Target, a Hyphomicrobiales protein of the polyketide cyclase / dehydrase and lipid transport family: MAVNFQVVGIFYKTQVDLGQVGGNTVGDIIEYLYRADPTFYRSYMIADGNQIISMLGVRQVNPFSGRTGIQYPAGFYGLTQTFTSPTPNPYTVWQYYLSDQNNVRQPTSGDLSYTQAQVQDGWSIIWRLVTILNGPGNLSKRLKQFDTKLVTDLTGTP

Starting design, an antibody Fv: VH: EVQLVQSGAEVKKPGASVKVSCKASGYTFTSNYIHWVRQAPGQGLEWIGGINPNRGKTFYRRKFQGRVTMTADTSTSTVYMELSSLRSEDTAVYYCARSIVAFGHLLYWGQGTLVTVSS VL: DVQVTQSPSSLSASVGDRVTITCRSSESSSSYKIRATWSWYLHKPGKAPQLLIYEDTNRYSGVPDRFSGSGSGTDFTLTISSLQPEDFATYYCQQSEFYTSTFGQGTKVEIK

Predicted starting complex, target first:
């Protein structure tokens, strides 16, 4: 059973066999896709020893239709987060979400970056570019908070 | 803090085996690869292989296939590299190093372990 | 396995000099193109290697901006724009692909 991998906003959806990846983290899957799928693009940065995604993209080689029948041209569909140093307000960051084979949202540990987040066969990984208003201004604080608190906050805790 | 602490220096005779340990702390041990890299005297860095501790999945450079075994003990957060049928050219400093993802750069390195193979 | 050729094997330079080190991968000898990533390391005797450049062109945190990585395909270059006393060391490139990794032979940068 494959892992479902989707990036919202760039029109990328695929399935990944963990046996082919050789690892089982969200980061391992991204690195596999970057090397095995010539249409998939990613960039990352390292701050305070933490690796974070900065850009996700796909080169659509054919025109395609979305949900409403709107025809989109071939071309590069990529989005880069605006989280930088100094940190703007507002800014955008890439955020991942995990669901098991029954579509049950999995909690993420407060300290888990995407490079440490483990997945299992049949799970789904969804990436979203999230807008943050009035977030912390320090890049190092922001990266740690993003890897920890924003993931927790986005899991729907009241 | 990520730390990789290796076992002490070893002296071995040709034909013997050596097992070097690398104890990890400061991160989730089972989520990333530990790599082994060696440097013989006067030589450059040579990648030997790597292991994903979670699944025990290993990848070895072809040159070392059949002579190297990497294992992990999750209860002690320790990775081991065993090299058998030692030769004098296996004399080197052996490093363990952690990559953040399976492919990529080696950010955190152990202190190195000198293995000397002499008759 | 991928072969990586690093040149030069050594060089002598003075403080303030511009230094260029190049790595070439054997992968370009085929019609198949595999995306790989390149890293550069600084290594001084008695210490573990230190990451300088990752993902082809990105400086690791705290690395001075005199270090830059560039290149495409199978040829990758590290440039030190103005050599400093602390830069005399051995430099290694590393190419990474599908759970394998290959270092160049190293370039020793010595004081003239």
């Amino acid at each position: 059973m494959a892992v479902n991998f989707q990036v919202v906003g760039i029109f990328y959806k695929t399935q990944v066999d963990l046996g082919q990846v050789g690892g089982n983290t969200v980061g391992d899957i991204i690195e596999y896709l970057y090397r095995a799928d010539p249409t998939f693009y990613r960039s990352y940065m390292i701050a305070d020893g933490n690796q974070i995604i900065s850009m996700l993209g796909v080169r659509q080689v054919n025109p395609f239709s979305g949900r409403t029948g709107i025809q989109y041209p071939a071309g590069f569909y990529g989005l880069t987060q605006t989280f930088t140093s100094p940190t703007p307000n507002p800014y955008t960051v890439w955020q991942y979400y995990l669901s098991d084979q029954n579509n049950v949202r999995q909690p993420t540990s407060g300290d888990l970056s995407y490079t440490q987040a483990q997945v299992q066969d049949g799970w789904s990984i969804i990436w979203r570019l999230v807008t943050i208003l009035n977030g912390p201004g320090n890049l190092s604080k922001r990266l740690k908070q993003f890897d920890t608190k924003l993931v927790t906050d986005l899991t729907g805790t009241p | 803090e990520v730390q990789l602490v290796q076992s002490g220096a070893e002296v071995k005779k040709p034909g013997a085996s050596v097992k070097v340990s690398c104890k990890a702390s400061g991160y989730t041990f089972t989520s990333n690869y530990i790599h082994w890299v060696r440097q013989a005297p006067g030589q450059g860095l040579e990648w030997i292989g790597g292991i994903n501790p979670n699944r025990g999945k290993t990848f070895y450079r072809r040159k070392f296939q059949g002579r190297v075994t990497m294992t992990a003990d999750t209860s002690t957060s320790t990775v081991y590299m065993e090299l058998s049928s030692l030769r004098s050219e296996d004399t080197a400093v052996y490093y363990c190093a952690r990559s953040i993802v399976a492919f990529g750069h080696l950010l955190y390195w152990g202190q190195g372990t000198l293995v000397t193979v002499s008759s | 396995d991928v072969q990586v050729t690093q040149s030069p094997s050594s060089l002598s330079a003075s403080v303030g000099d511009r230094v260029t080190i190049t790595c070439r991968s054997s992968e370009s000898s085929s019609s198949y193109k595999i995306r790989a990533t390149w890293s550069w390391y600084l290594h001084k005797p008695g210490k573990a290697p230190q990451l300088l450049i990752y993902e082809d062109t990105n400086r690791y945190s705290g690395v001075p901006d005199r270090f830059s990585g560039s290149g495409s395909g199978t040829d990758f270059t590290l440039t030190i724009s103005s050599l400093q006393p602390e830069d005399f060391a051995t430099y290694y490139c590393q190419q990474s692909e599908f759970y394998t990794s290959t270092f160049g032979q190293g370039t020793k940068v010595e004081i003239k």

The site spans a helical face of the target (G27, D28, E31, Y32, Y34, R35), a strand running from F40 to I46, and loops around G22 and T115. Binder residues carry H: for the heavy chain or L: for the light chain, numbered sequentially along each, and unprefixed residues belong to the target. All structures and binding outcomes here are in silico predictions, not measurements.

At the start, CDR-H1 and CDR-H2 meet the target's loops, while CDR-H3 reaches both helix and strand. The light chain surrounds the end of the helix at R35 and covers the strand from R42 to I46. Each candidate is compared with the working design, the best one so far.

Candidate 1 makes L:F98L in CDR-L3, where the phenylalanine rests against Y32 and R35. The modelled interface improves, and this becomes the working design. The leucine keeps Y32 and lets go of R35, while H:F103 now meets V21 and L:Y99 meets Q20. A smaller hydrophobic side chain may still cover the helix while giving its neighbours room to settle.

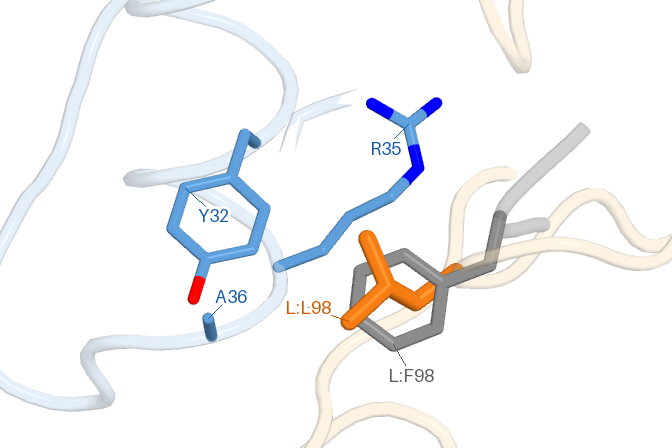
L:F98L beside Y32, R35 and A36, with the old side chain in gray, the new one in orange and target residues in blue. Dashes in these pictures mark polar contacts in a single prediction; the text follows the consensus of the predictions, so the two can differ.

Candidate 2 carries H:R55V, replacing a CDR-H2 arginine that lies against N24. The mutation is expected to enhance affinity and is kept. Valine touches N24 too, although H:F59 leaves G22, H:F103 leaves V21, and the backbone of H:A102 loses its hydrogen bond to D28. The contacts do not explain the gain, though a compact side chain may offer the same packing with less flexibility to give up.

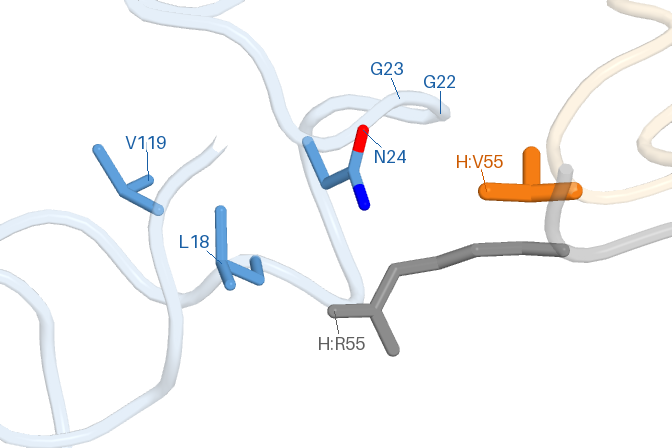
H:R55V near G22, G23 and N24.

In candidate 3 the mutation is L:Y54M. This framework tyrosine lies across Y44 and I46 and hydrogen-bonds to the I46 backbone. The modelled interface deteriorates, so the tyrosine stays. Methionine reaches both residues but has no hydroxyl to bond with the backbone, which suggests that hydrophobic contact is only part of what this strand requires.

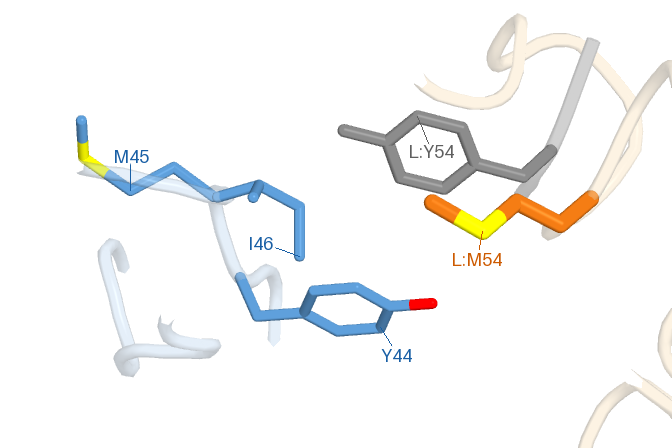
L:Y54M against Y44, M45 and I46.

Candidate 4 introduces L:Y99M in CDR-L3, where the tyrosine hydrogen-bonds to the backbone of Q20. This is expected to reduce affinity, and the working design is unchanged. Methionine touches G22 and makes no bond to Q20. The likely cost is the exchange of a directional polar contact for loose packing.

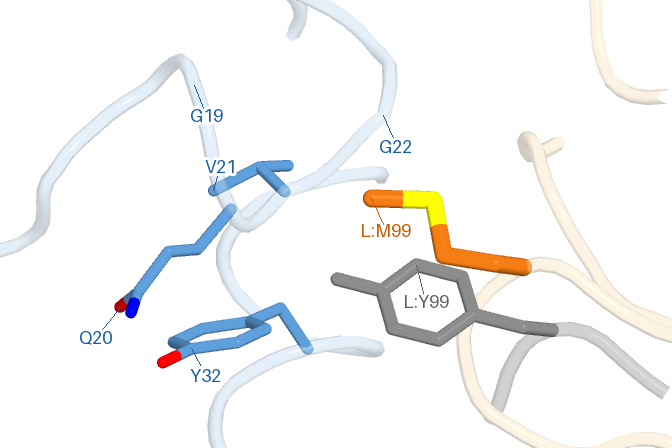
L:Y99M with the G19 to G22 segment and Y32.

Candidate 5 pairs H:A102G in CDR-H3 with L:E97R in CDR-L3. The alanine only grazes E31 and R35, and the glutamate only grazes R35. The modelled interface improves, and both mutations are carried forward. The glycine has no lasting contact with the target, and the arginine still just brushes R35. Elsewhere, H:K57 gains a hydrogen bond to the V21 backbone and L:Y99 settles against V21, while the H:F103 backbone loses its bond to R35. A small rearrangement of the loops may be responsible, but neither mutation can be credited alone.

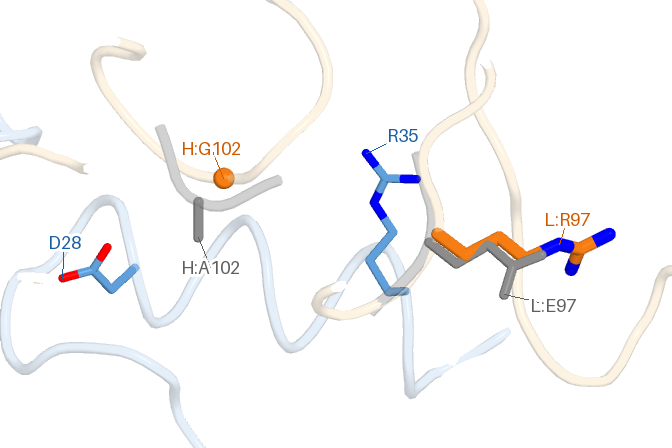
H:A102G and L:E97R, shown with D28 and R35.

Candidate 6 places H:V101D in CDR-H3, at a valine nestled among G27, E31 and T115. The modelled interface deteriorates sharply, and the valine is retained. Aspartate still touches E31, bringing like charges together, but no longer reaches G27 or T115. H:K57 and L:Y99 also lose contacts at V21 and G22, although H:F103 picks up R35. Repulsion from E31, together with lost hydrophobic packing, is the probable cause.

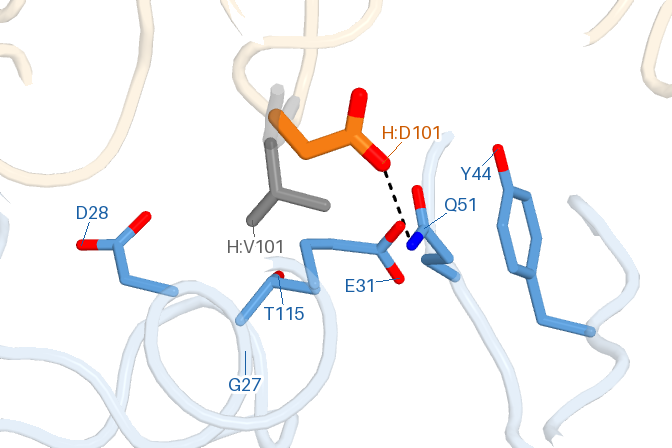
H:V101D among G27, D28, E31 and T115.

Candidate 7 makes L:E55L in CDR-L2. The glutamate forms a salt bridge with R42, and it both hydrogen-bonds to Y44 and leans on it. The mutation is expected to reduce affinity greatly and is dropped. The binder can no longer be placed reliably on the target, so there are no new contacts to interpret. Leucine can supply neither the charge nor the hydrogen bond, which suggests that these polar interactions help anchor the light chain.

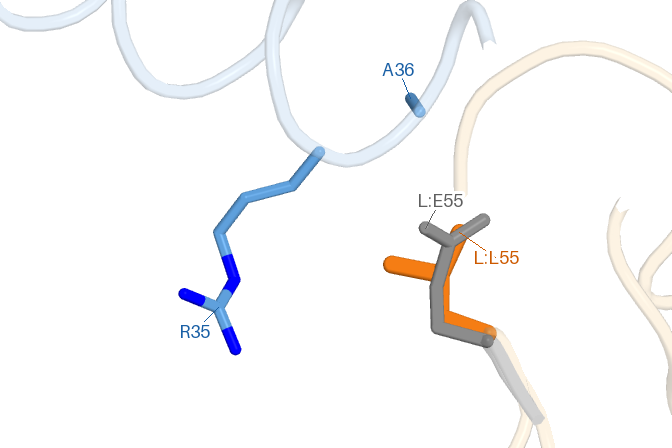
L:E55L with R35 and A36, the old binder overlaid on the new pose.

With candidate 8 comes H:F59H, at a CDR-H2 phenylalanine that lies over G22. The modelled interface deteriorates, and the working design stands. Histidine makes no persistent contact. H:Y33 comes away from D28 and H:K57 loses its bond to the V21 backbone, while H:I100 gains contact with I46. Glycine leaves the target's backbone exposed, and a nonpolar ring may cover it better than the smaller, more polar imidazole.

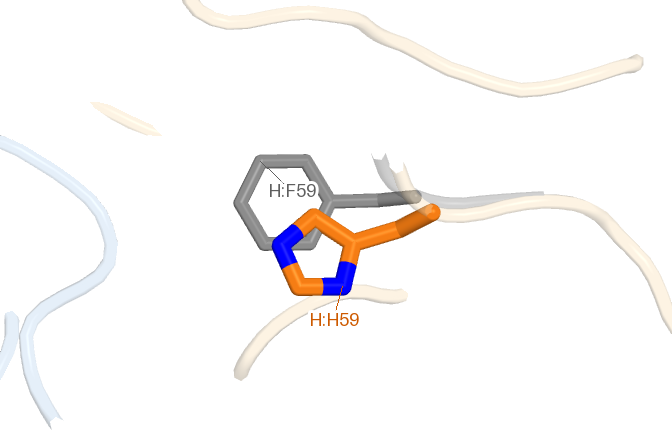
H:F59H, with the old binder overlaid on the new pose and no target residue near enough to draw.

Candidate 9 combines L:Y54W and L:L98E. The tyrosine contacts Y44 and I46 and bonds to the I46 backbone, and the leucine at this stage rests on R35. Together the mutations are expected to reduce affinity severely, and neither is kept. No dependable binding pose emerges. Tryptophan adds bulk and removes the hydroxyl, while glutamate puts a charge in place of a hydrophobic contact. Either or both could be responsible.

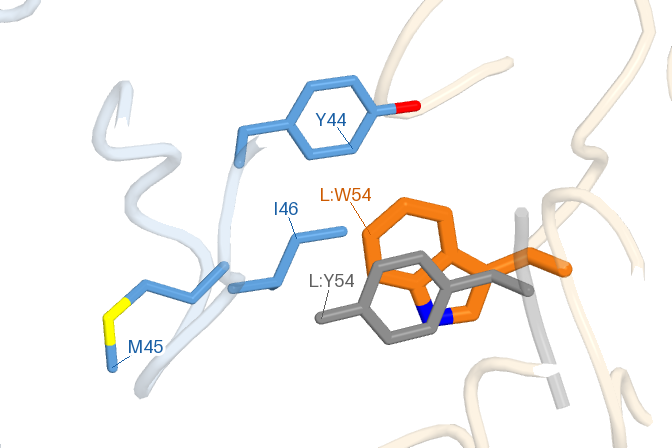
L:Y54W beside Y44, M45 and I46.

Candidate 10 brings together H:F59S and L:T37K. The phenylalanine covers G22, and the CDR-L1 threonine sits against R35 and hydrogen-bonds to it. The modelled interface deteriorates markedly, so both are set aside. Serine has no stable contact with the target. Lysine moves from R35 to Y34, touching it and hydrogen-bonding to it, and its positive charge ends up near R42. New contacts form elsewhere with Q51, R35 and V21, but H:Y33 again loses D28 and H:K57 again loses V21. Those losses echo H:F59H and may stem from removing the ring. Repulsion from R42 could add to the damage, though the two effects cannot be separated.

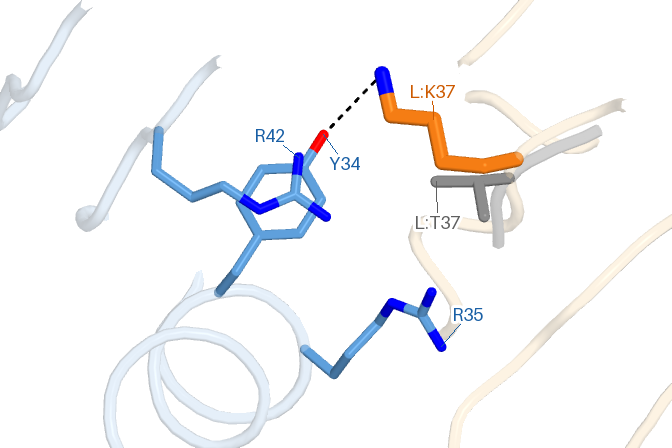
L:T37K near Y34, R35 and R42.

Candidate 11 carries H:H105N in CDR-H3, where the histidine hydrogen-bonds to Y44 and presses against Y44 and I46. This is expected to enhance affinity, and it joins the working design. Asparagine preserves the hydrogen bond and gives up the packing. The bond therefore seems to be the useful part, and a small amide may provide it with less crowding than a ring.

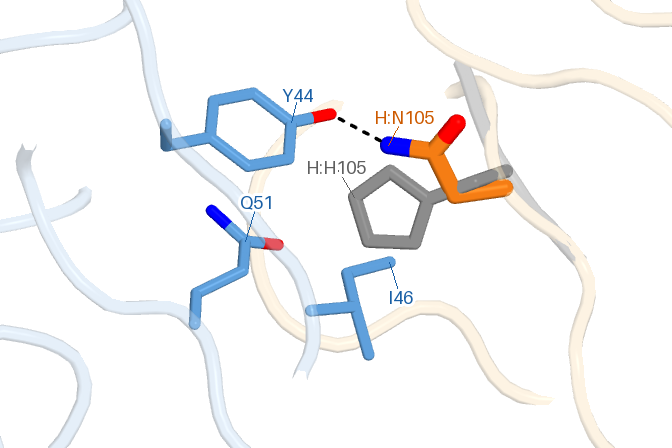
H:H105N with Y44, I46 and Q51, the old binder overlaid on the new pose.

Candidate 12 makes L:Y32S, at a CDR-L1 tyrosine with no sustained target contact. The modelled interface is essentially unchanged, and the mutation is not adopted. Serine does not engage the target either, so the size of this side chain probably matters little to the interface.

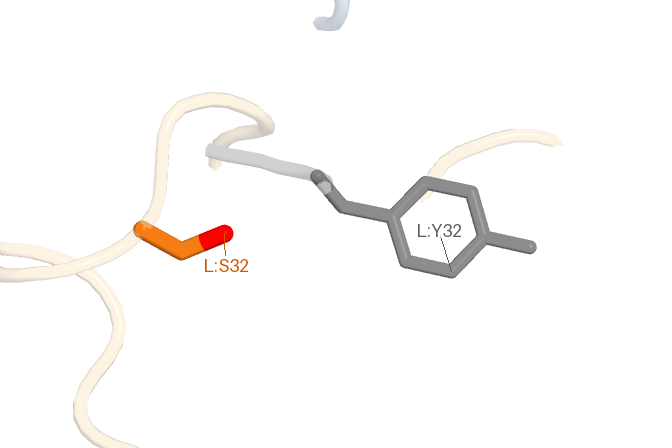
L:Y32S, with the old binder overlaid on the new pose and no target residue within drawing range.

Candidate 13 introduces L:Y54R. In the working design the tyrosine lies along Y44, M45 and I46 and bonds to the I46 backbone. The modelled interface deteriorates steeply, and the tyrosine remains. Arginine touches Y44 and I46 and hydrogen-bonds to Y44, but it loses M45 and the backbone bond. H:I100 and H:V101 gain contacts on the strands, while H:Y33 parts from G22 and D28. As with methionine, the missing backbone bond is a likely cost, and a charge on this largely nonpolar patch may explain the larger penalty.

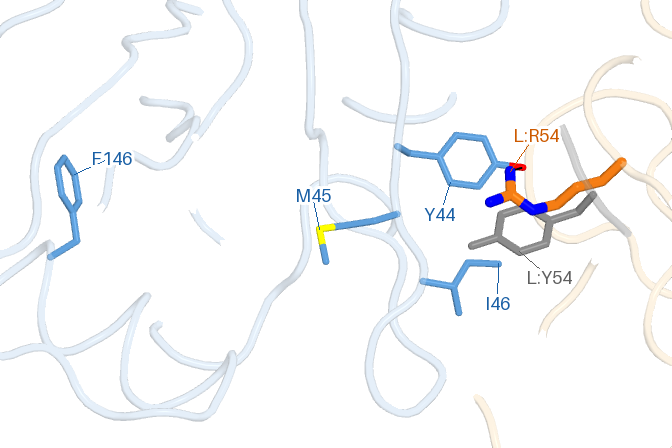
L:Y54R with Y44, M45, I46 and F146.

In candidate 14, L:D56N replaces a CDR-L2 aspartate that has no regular partner on the target. Predicted affinity stays about level, and the working design keeps the aspartate. Asparagine also finds no partner, and a hydrogen bond from H:N54 to Q118 disappears at no evident cost. Unlike the charge next door at L:E55, this one appears dispensable.

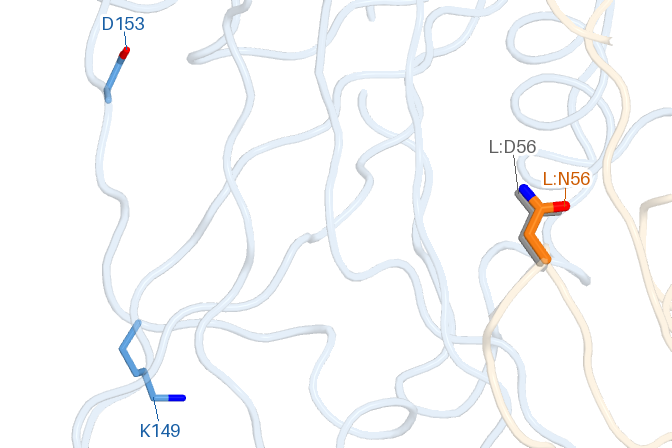
L:D56N, shown with K149 and D153.

Candidate 15 changes adjacent CDR-L3 residues with L:L98Y and L:Y99R. The leucine contacts Y32 and R35. The tyrosine bonds to the backbones of Q20 and G22 and lies against V21, G22 and Y32. The pair is expected to reduce affinity substantially and is discarded. L:Y98 retains only R35, and L:R99 only the bond to Q20, so neither covers the target's Y32. H:Y33 and H:V55 lose packing as well. The result agrees with the earlier single mutations, which favored leucine over an aromatic ring at L:98 and tyrosine over methionine at L:99, but it does not show how the loss is shared.

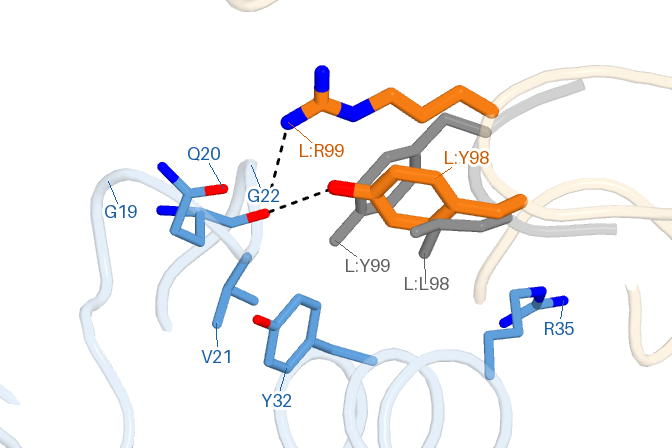
L:L98Y and L:Y99R beside Q20, V21, G22, Y32 and R35.

Candidate 16 makes H:V101L, at the valine that contacts G27, E31 and T115. The modelled interface is about as good as before, and valine stays. Leucine keeps those partners and extends to D28, Q51 and Y114. Set beside the aspartate result, this suggests that a nonpolar side chain is what matters here, and that extra reach brings no net benefit.

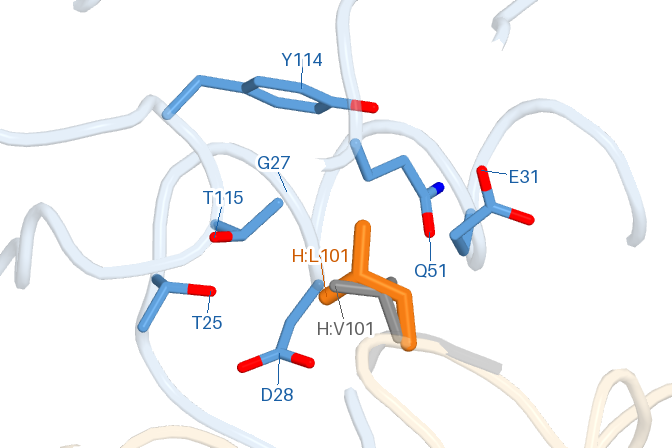
H:V101L among G27, D28, E31, Q51, Y114 and T115.

Candidate 17 carries L:K33N, at a CDR-L1 lysine that makes no consistent contact with the target. Little change in affinity is expected, and the mutation is not taken up. Asparagine is similarly unengaged, so this position probably contributes little to the interface.

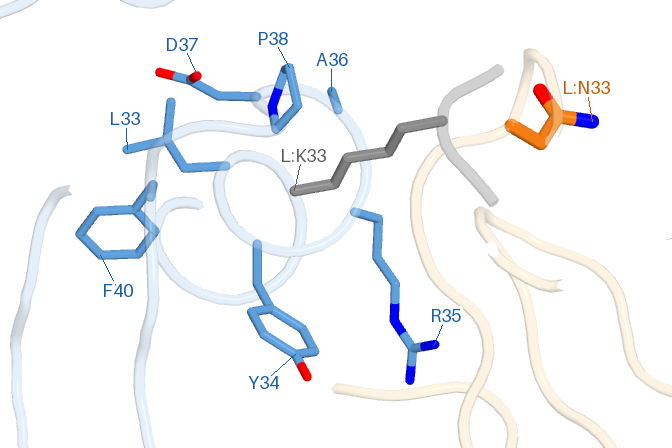
L:K33N with the target's L33 to P38 stretch and F40.

The best design overall is candidate 11, which carries H:R55V, H:A102G, H:H105N, L:E97R and L:F98L. Its modelled interface is greatly improved over the start, and its pose is predicted with confidence.

Final design: VH: EVQLVQSGAEVKKPGASVKVSCKASGYTFTSNYIHWVRQAPGQGLEWIGGINPNVGKTFYRRKFQGRVTMTADTSTSTVYMELSSLRSEDTAVYYCARSIVGFGNLLYWGQGTLVTVSS VL: DVQVTQSPSSLSASVGDRVTITCRSSESSSSYKIRATWSWYLHKPGKAPQLLIYEDTNRYSGVPDRFSGSGSGTDFTLTISSLQPEDFATYYCQQSRLYTSTFGQGTKVEIK

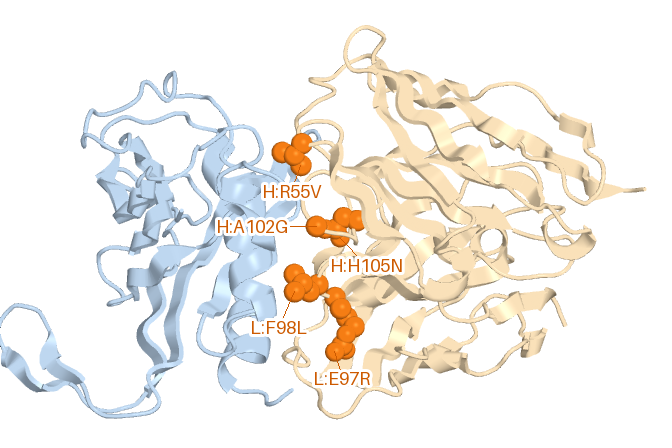
The whole final complex, with the target in pale blue, the binder in pale orange and the side chains that differ from the start as orange spheres.

Along the target's strand, the predictions favor well-placed polar groups backed by packing. That means tyrosine at L:54 to cover Y44 through I46 and bond to the backbone, glutamate at L:55 to pair with R42 and Y44, and a compact hydrogen-bonding residue such as asparagine at H:105.

On the helix they favor aliphatic side chains: valine or leucine at H:101 beside E31, and leucine at L:98 against Y32 and R35. L:T37 bonds to R35, and L:R35 holds the backbones of Y34 and F40, though the former is varied only in a pair and the latter not at all. Glycine at H:102 and arginine at L:97 are supported only together.

Around G22 they favor tyrosine at L:99 and phenylalanine at H:59, with valine at H:55 beside N24. H:Y33, H:N52 and H:K57 also contact this loop but are untested.

The predictions argue against putting negative charge beside E31, removing the partner of R42, or replacing the aromatic residues at L:54, L:99 and H:59. Less certainly, they argue against positive charge near R42. L:32, L:33 and L:56 tolerate the substitutions tried. Across this site, predicted affinity follows the chemical fit of a contact more closely than the amount of surface touched.